# Mutating a nanobody against a PqqD family protein

The target is a PqqD family protein from a Rhodospirillaceae bacterium.

Target sequence: MQHGRLLRNFAQKNQRFIVSEKKTYSRNPAVTETDIDDELFLVEPESEEVFYMDTVSAGLWRLLEEPASFQDIISVYSAAFPDSDSKQIENDLRKALDDLLERGLALE

Starting nanobody, numbered sequentially along the chain: QVQLVESGGGLVQAEGSLRLSCLVSGDISIALELGWYRQAPGKQREFVARIGYRGSIKYADSVRGRFTISKDNSKKTLYLQMGSLQPEDTAVYYCRLNVFGTYWGQGTQVTVSS

Backbone model:
Amino acid sequence: MQHGRLLRNFAQKNQRFIVSEKKTYSRNPAVTETDIDDELFLVEPESEEVFYMDTVSAGLWRLLEEPASFQDIISVYSAAFPDSDSKQIENDLRKALDDLLERGLALE
Amino acid sequence: QVQLVESGGGLVQAEGSLRLSCLVSGDISIALELGWYRQAPGKQREFVARIGYRGSIKYADSVRGRFTISKDNSKKTLYLQMGSLQPEDTAVYYCRLNVFGTYWGQGTQVTVSS
């Protein structure tokens, strides 16, 4: 790359070139929820499949009432469980979020 | 351990108003959901209102326009302002908190006489 254009791009595009934009996730607005005996169930409208939300997934669903990044989700979970293994917690949240996305319950 | 204590219930005539309070023993700023539920005699407990993590609010259709939910993080208190009360609103009202677990208060009785 040319010297002058690299320096301009570094200064102007530092946020674009070096730092990835954080993805935000949200609920699929067509999904409905049902709370039975303190257990949370989600209904995907096209398939009419019913999904049980375990404790981690239920918390994630509640967090996603407003759009959130994975970093936001980790911050809330870390504040709620400060003594827990942070690496295992992050892995569990990643799997739970990926599951919601794969099933169409959450959106990018 | 989180504890929730409701207060403000009582006997009121139809068209009257009450304000319920729910004092939480823990920090409510990290609550994923705070809500009010009610159970009338012979009926299942039903949703009344909730505040989500970022402050979004939802009401049951039966109370929309008559009830207002709010909270004060510094006072660790959730409120339910109930107006235009009808006999059908007679129930035990429960406060609920979700973090990653679910916590309930013991309930406060609201009785609306005709």

Every structure and effect on binding described here comes from computation, not experiment.

## Asn98→Asp

What does Asn98→Asp, in the nanobody's CDR3, do to binding? It strengthens predicted binding. Asn98 already rests against Arg62 on a target helix. Aspartate keeps that contact with nearly the same shape and adds a salt bridge, which likely explains the gain. This variant becomes the working design.

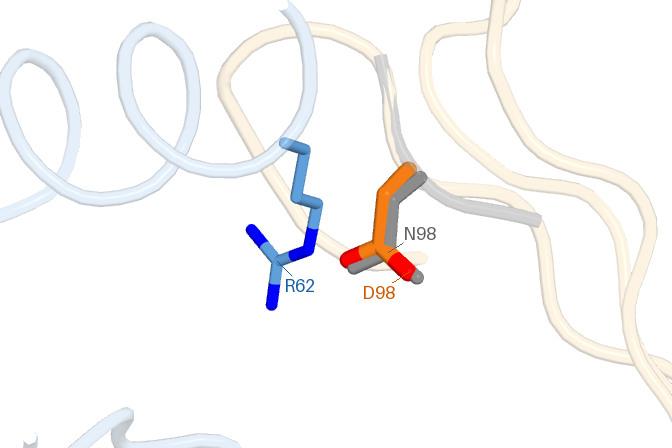
Asn98→Asp beside Arg62, with the old side chain in gray, the new one in orange and the target in blue. In every panel, a dashed line is a polar contact in that particular model; only those that persist from model to model count as bonds in the text.

## Arg50→Lys, Gly52→Lys, Tyr53→Phe and Ser56→Glu

Would one expect these CDR2 mutations to bind less well than the working design? Yes, far weaker binding is expected, and no reliable bound structure emerges. Beforehand, Arg50 and Ser56 make polar contacts with the target's Glu65, Gly52 grazes it, and Tyr53 lies against the target's Leu63 and Val76. Crowding at position 52 or charge repulsion at 56 could be responsible, but neither is tested alone.

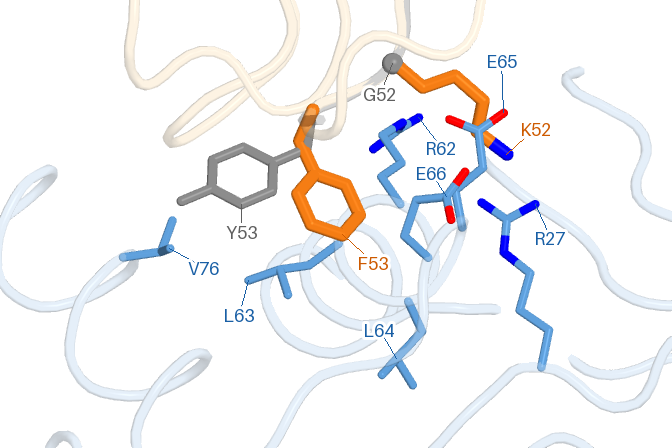
Tyr53→Phe and Gly52→Lys laid onto the earlier design's pose, near the target's Arg62 to Glu66 and Val76.

## Glu33→Asp, Arg50→His, Asp98→Gln and Gly101→Asn

Does this variant improve binding? No, the prediction is a large regression, with no trustworthy placement on the target. The nanobody's Glu33 and Asp98 both pair with the target's Arg62, and the mutations shorten one and neutralize the other. They also replace Arg50, partner of the target's Glu65, and enlarge Gly101, near its Thr55. Disrupted charge pairing is a plausible cause.

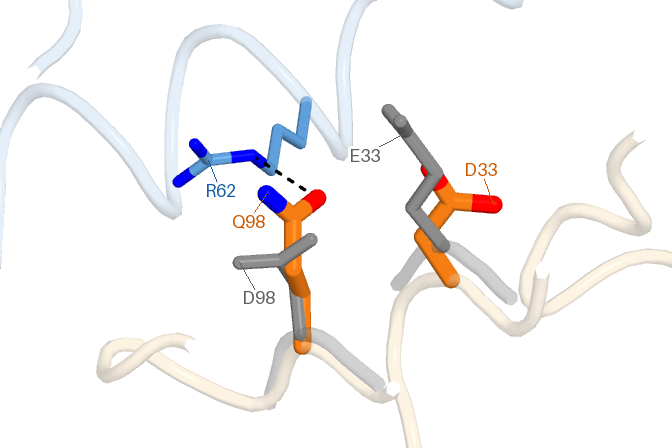
Asp98→Gln and Glu33→Asp around the target's Arg62.

## Arg54→Ser and Ser56→Gly

Weaker or stronger: the nanobody with these two CDR2 mutations? Stronger, by prediction. Arg54 touches the target's Glu66, hydrogen-bonds to its Pro67 backbone and forms a salt bridge with its Asp72. Serine gives up the latter two, but lies against Glu65 and Glu66 and makes a backbone hydrogen bond to Glu65. Gly56, meanwhile, loses the hydrogen bond Ser56 made to Glu65.

Smaller residues may let CDR2 settle against this target loop, though the credit cannot be divided. Both mutations join the working design.

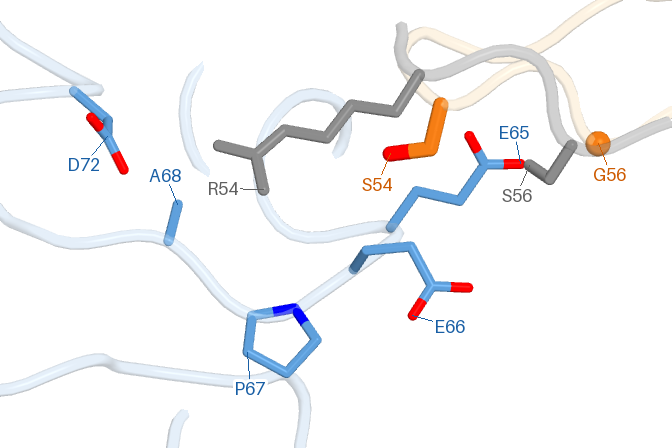
Arg54→Ser and Ser56→Gly beside the target's Glu65, Glu66, Pro67 and Asp72.

## Ile30→Val, Ser54→Arg, Gly56→Val and Asp98→Asn

What do these mutations do to binding? They weaken it in the model. Asn98 forfeits the salt bridge to the target's Arg62, and Arg54 lacks serine's backbone bond to Glu65, so the loss probably reflects undoing earlier gains. Val56 now leans on Glu65, while Val30 keeps the target's Ala79 but loses Ala80. The nanobody's Arg50 also switches from the target's Glu33 to Glu65.

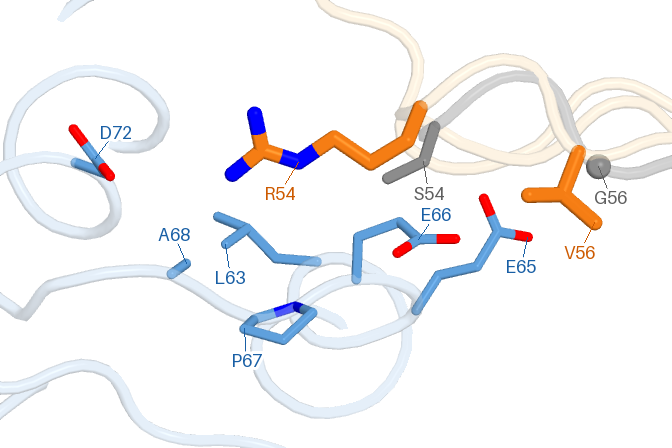
Ser54→Arg and Gly56→Val near the target's Leu63, Glu65, Glu66 and Asp72.

## Leu32→Phe, Gly52→Thr, Asp98→Ile and Phe100→Leu

Should this variant bind less well than the working design? Yes, much poorer binding is anticipated, and the model cannot place it with confidence. Leu32 normally fits against the target's Gly59, Arg62 and Leu63, where a ring may be too bulky. The variant also enlarges Gly52 beside Glu65, removes Asp98's charge and shrinks Phe100, which occupies a hydrophobic patch on the target. Any of these could contribute.

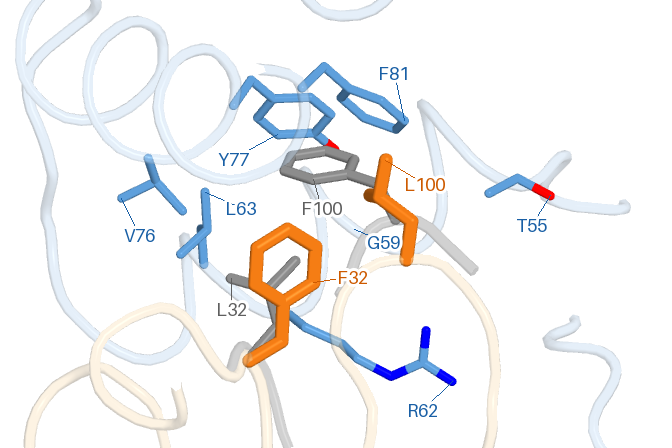
Phe100→Leu and Leu32→Phe near the target's Gly59, Arg62, Leu63, Tyr77 and Phe81.

## Phe100→Leu

Is Phe100→Leu alone an improvement? No, it is a large predicted setback. This CDR3 phenylalanine contacts the target's Val56, Gly59, Tyr77, Phe81 and Leu93. Leucine keeps Tyr77 and Phe81 and picks up Ala80, but no longer reaches the rest. Elsewhere, Ile30 loses the target's Ala80, and Arg96 loses its salt bridge to the target's Asp35. Hydrophobicity alone seems insufficient here: the patch appears to need the ring's size and flat shape.

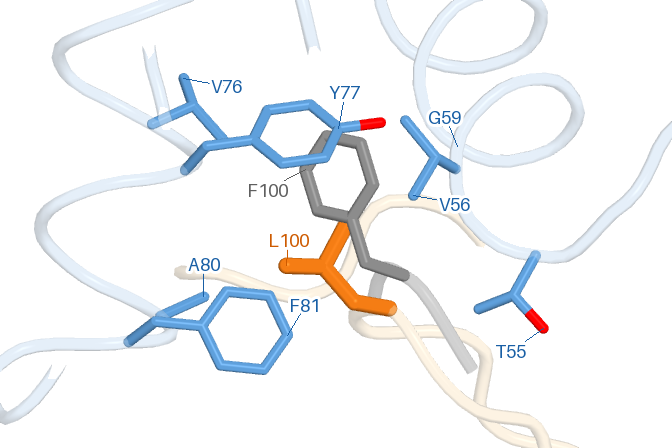
Phe100→Leu among the target's Val56, Gly59, Tyr77, Ala80 and Phe81.

## Ile30→Val

Weaker or stronger: the nanobody with Ile30→Val in CDR1? Neither, according to the prediction. Isoleucine touches the target's Ala79 and Ala80, while valine, one carbon smaller, touches only Ala80. Either branched side chain seems adequate for this helix surface, and the working design keeps Ile30.

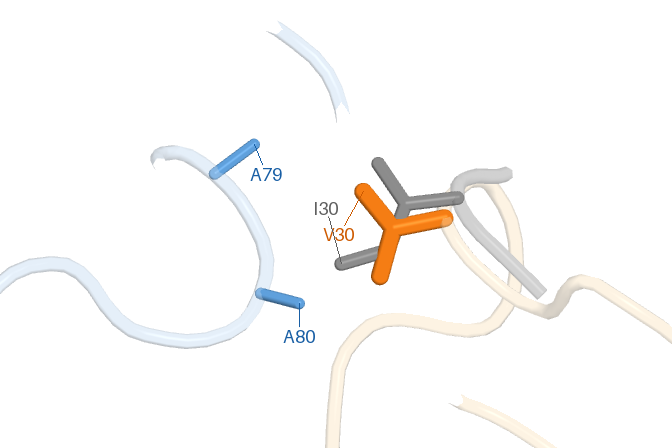
Ile30→Val next to the target's Ala79 and Ala80.

## Ser29→Asn and Ile30→Val

What does this CDR1 pair do to binding? Nothing notable; computed binding holds steady. Ser29 has no stable target contact, and asparagine only brushes Ala79. Val30 meets the target's Val76 and Ala80 in place of Ala79 and Ala80, and Thr102 gains contact with the target's Asp38. These small shifts are not carried forward.

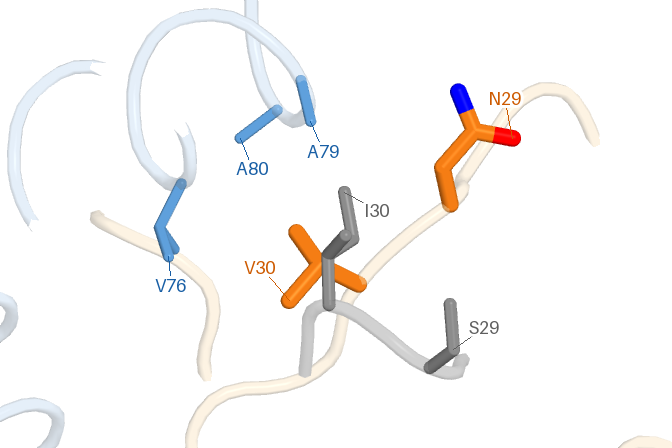
Ile30→Val and Ser29→Asn by the target's Val76, Ala79 and Ala80.

## Ile30→Val, Glu33→Arg, Gly56→Ser and Ile57→Thr

Would one anticipate poorer binding from this variant? Yes, predicted binding falls sharply. The nanobody's Glu33 forms a salt bridge with the target's Arg62. Arginine there finds the target's own Glu33 and Glu65, but puts positive charge close to its Arg27 and Arg62. Arg45 also loses its bridge to the target's Asp38, and Tyr53 leaves Leu63.

The charge reversal is the likeliest culprit, though it is not isolated. Ile30→Val is neutral alone, Ser56 only skims the target, and position 57 makes no steady contact.

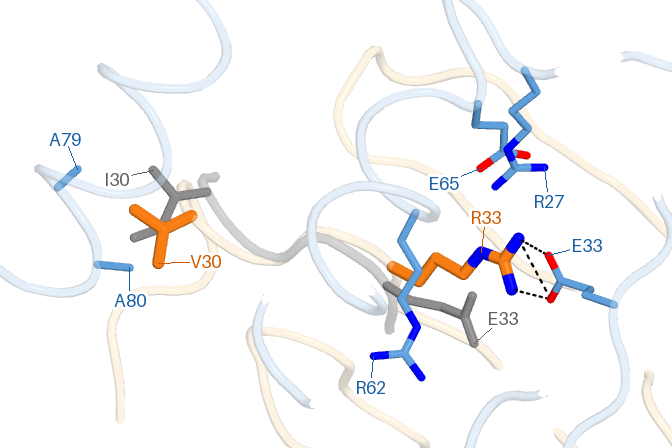
Glu33→Arg and Ile30→Val with the target's Arg27, Glu33, Arg62, Glu65, Ala79 and Ala80.

## Ser29→Asn

Does Ser29→Asn by itself improve binding? No, modelled binding is neither better nor worse. Neither side chain holds a contact with the target. Over in CDR2, Gly56 gains a backbone hydrogen bond to the target's Glu65 while Tyr53 loses Val76. The working design is unchanged.

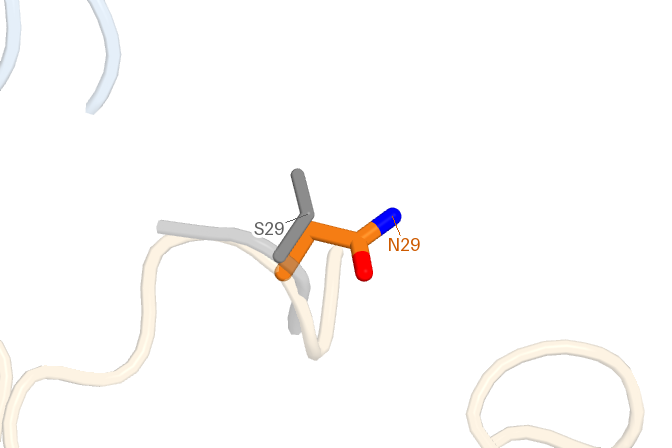
Ser29→Asn, with no target residue close enough to draw.

## Leu32→Phe, Tyr53→Arg, Phe100→Met and Gly101→Gln

Weaker or stronger: the nanobody with these mutations? Far weaker by prediction, with no dependable binding arrangement. Leu32 and Tyr53 both cover the target's Leu63, Phe100 sits against its Tyr77 and Phe81, and Gly101 lies close to Thr55. Replacing both aromatic rings while enlarging the other two residues probably spoils the hydrophobic fit, but no single mutation can be blamed.

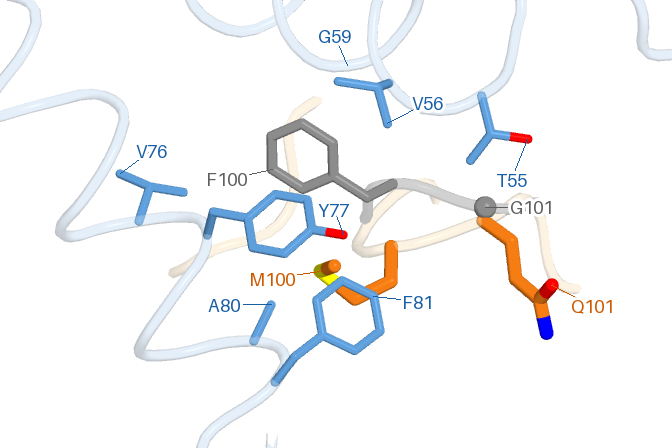
Phe100→Met and Gly101→Gln laid onto the earlier design's pose, near the target's Thr55, Gly59, Tyr77 and Phe81.

## Ser29→Asn, Ile30→Val, Ala31→Leu and Val99→Asn

What does this combination do to binding? It strengthens it in the model. Asn29 now hydrogen-bonds to the backbone of the target's Ala79, and Val30 contacts Val76 as well as Ala79 and Ala80. Leu31, like alanine, has no steady target contact. Position 99 trades glancing contact with Ala80 and Phe81 for glancing contact with Arg62.

Elsewhere, Gly56 gains a backbone hydrogen bond to the target's Glu65, Thr102 bonds to its Asp38 backbone, and Phe100 exchanges Val56 for Ala80. Arg45's salt bridge to Asp38 is lost. Since the mutations at 29 and 30 are neutral as a pair, Leu31 or Asn99 presumably matters, perhaps by shaping the loops. All four enter the working design.

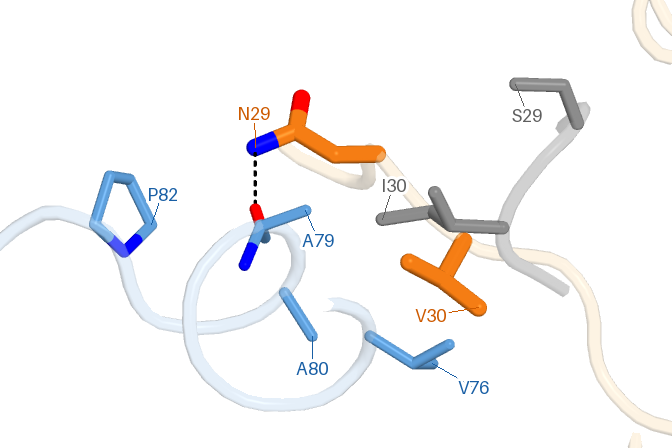
Ile30→Val and Ser29→Asn against the target's Val76, Ala79, Ala80 and Pro82.

## Val30→Ile and Asn99→Ile

Would one expect this variant to bind less well than the working design? Yes, much weaker binding is expected. Ile30 keeps the target's Val76 and Ala79 but loses Ala80, and Ile99 grazes Gly59 instead of Arg62. Thr102 loses its hold on the target's Asp38, although Tyr37 and Arg45 gain polar contacts with Asp35 and Asp38, respectively.

Isoleucine and valine were interchangeable at position 30 earlier, so suspicion falls on Ile99, possibly through a shift in CDR3. Its own faint contact does not explain so large a drop.

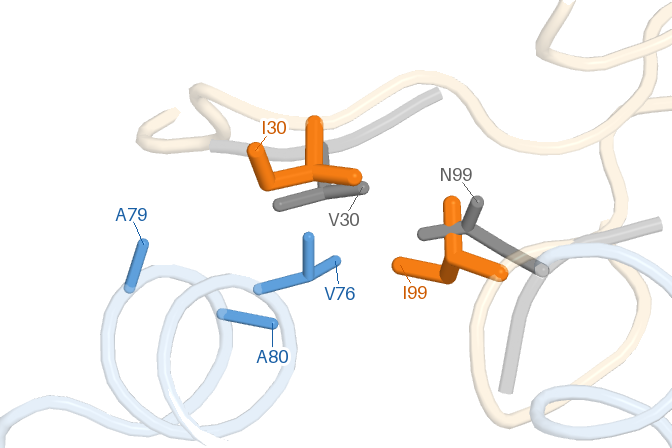
Val30→Ile and Asn99→Ile, shown with the target's Val76, Ala79 and Ala80.

## Phe100→Gln

Does Phe100→Gln improve binding? No, it brings a large computed decline. In the current working design, the ring contacts the target's Thr55, Tyr77, Ala80 and Phe81, and glutamine retains only Phe81. The hydrogen bonds from Asn29 and Thr102 to the target's backbone also disappear. As with leucine, losing the ring loosens contacts elsewhere, suggesting that it anchors the nanobody.

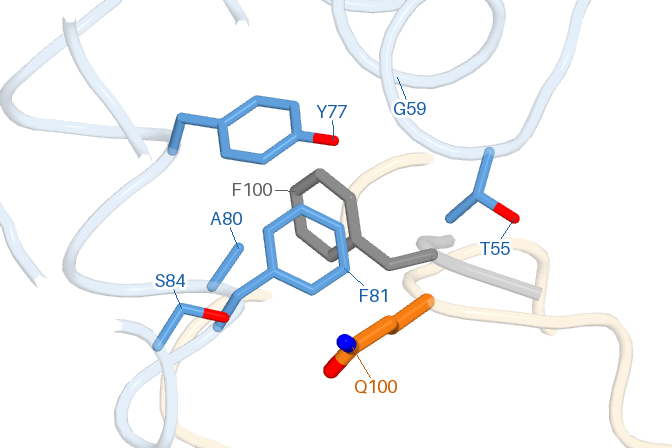
Phe100→Gln near the target's Thr55, Tyr77, Ala80 and Phe81.

## Ile28→Val

Weaker or stronger: the nanobody with Ile28→Val? Neither; predicted binding is about the same. This CDR1 position has no lasting target contact with either residue, so a conservative trim likely has little to disturb. Ile28 stays.

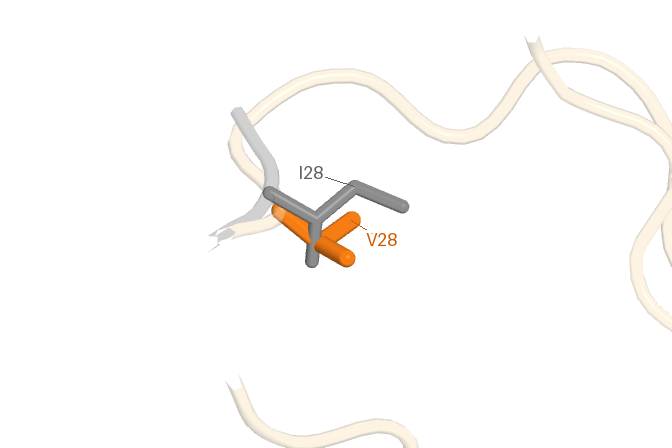
Ile28→Val, with no target residue near enough to show.

## Asp98→Phe

What does Asp98→Phe do to binding? It weakens predicted binding. Phenylalanine still lies against the target's Arg62 and also reaches Leu40, but it cannot form the salt bridge. Aspartate outperforms both asparagine and phenylalanine here, which suggests that charge matters more than added surface.

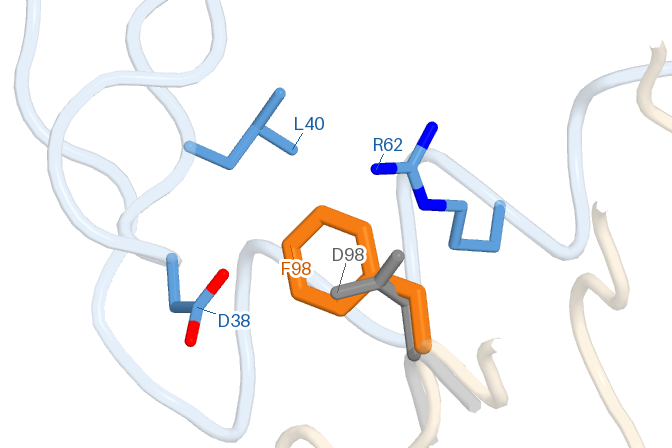
Asp98→Phe beside the target's Asp38, Leu40 and Arg62.

## What this target wants from a binder

The best design carries Ser29→Asn, Ile30→Val, Ala31→Leu, Arg54→Ser, Ser56→Gly, Asn98→Asp and Val99→Asn. It has a confidently modelled interface and is predicted to bind far better than the starting nanobody.

Its sequence: QVQLVESGGGLVQAEGSLRLSCLVSGDINVLLELGWYRQAPGKQREFVARIGYSGGIKYADSVRGRFTISKDNSKKTLYLQMGSLQPEDTAVYYCRLDNFGTYWGQGTQVTVSS

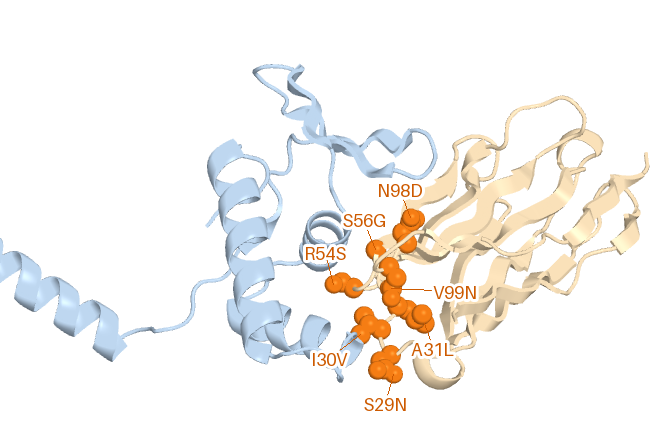
The final complex, with the target in pale blue, the nanobody in pale orange and side chains that differ from the start as orange spheres.

The predictions most clearly favor phenylalanine at nanobody position 100, against the target's Tyr77 and Phe81, and aspartate at 98, paired with the target's Arg62. The nanobody's Glu33 shares that arginine. Leu32 and Tyr53 cover the target's Leu63, though these three nanobody residues were only changed alongside others.

Around this core, the predictions favor small residues at 54 and 56, with backbone hydrogen bonds to the target's Glu65, and a branched hydrophobic residue at 30 by its Ala79 and Ala80. Asn29, Leu31 and Asn99 help as part of a set. In the final model, Arg50 pairs with the target's Glu33, Arg96 with its Asp35 and Asp38, and Thr102 and Trp104 hydrogen-bond to Asp38.

The predictions argue against losing the ring at 100 or the charge at 98. On less direct evidence, they also disfavor positive charge at 33, isoleucine at 99, and larger side chains in place of Leu32, Gly52 or Gly101.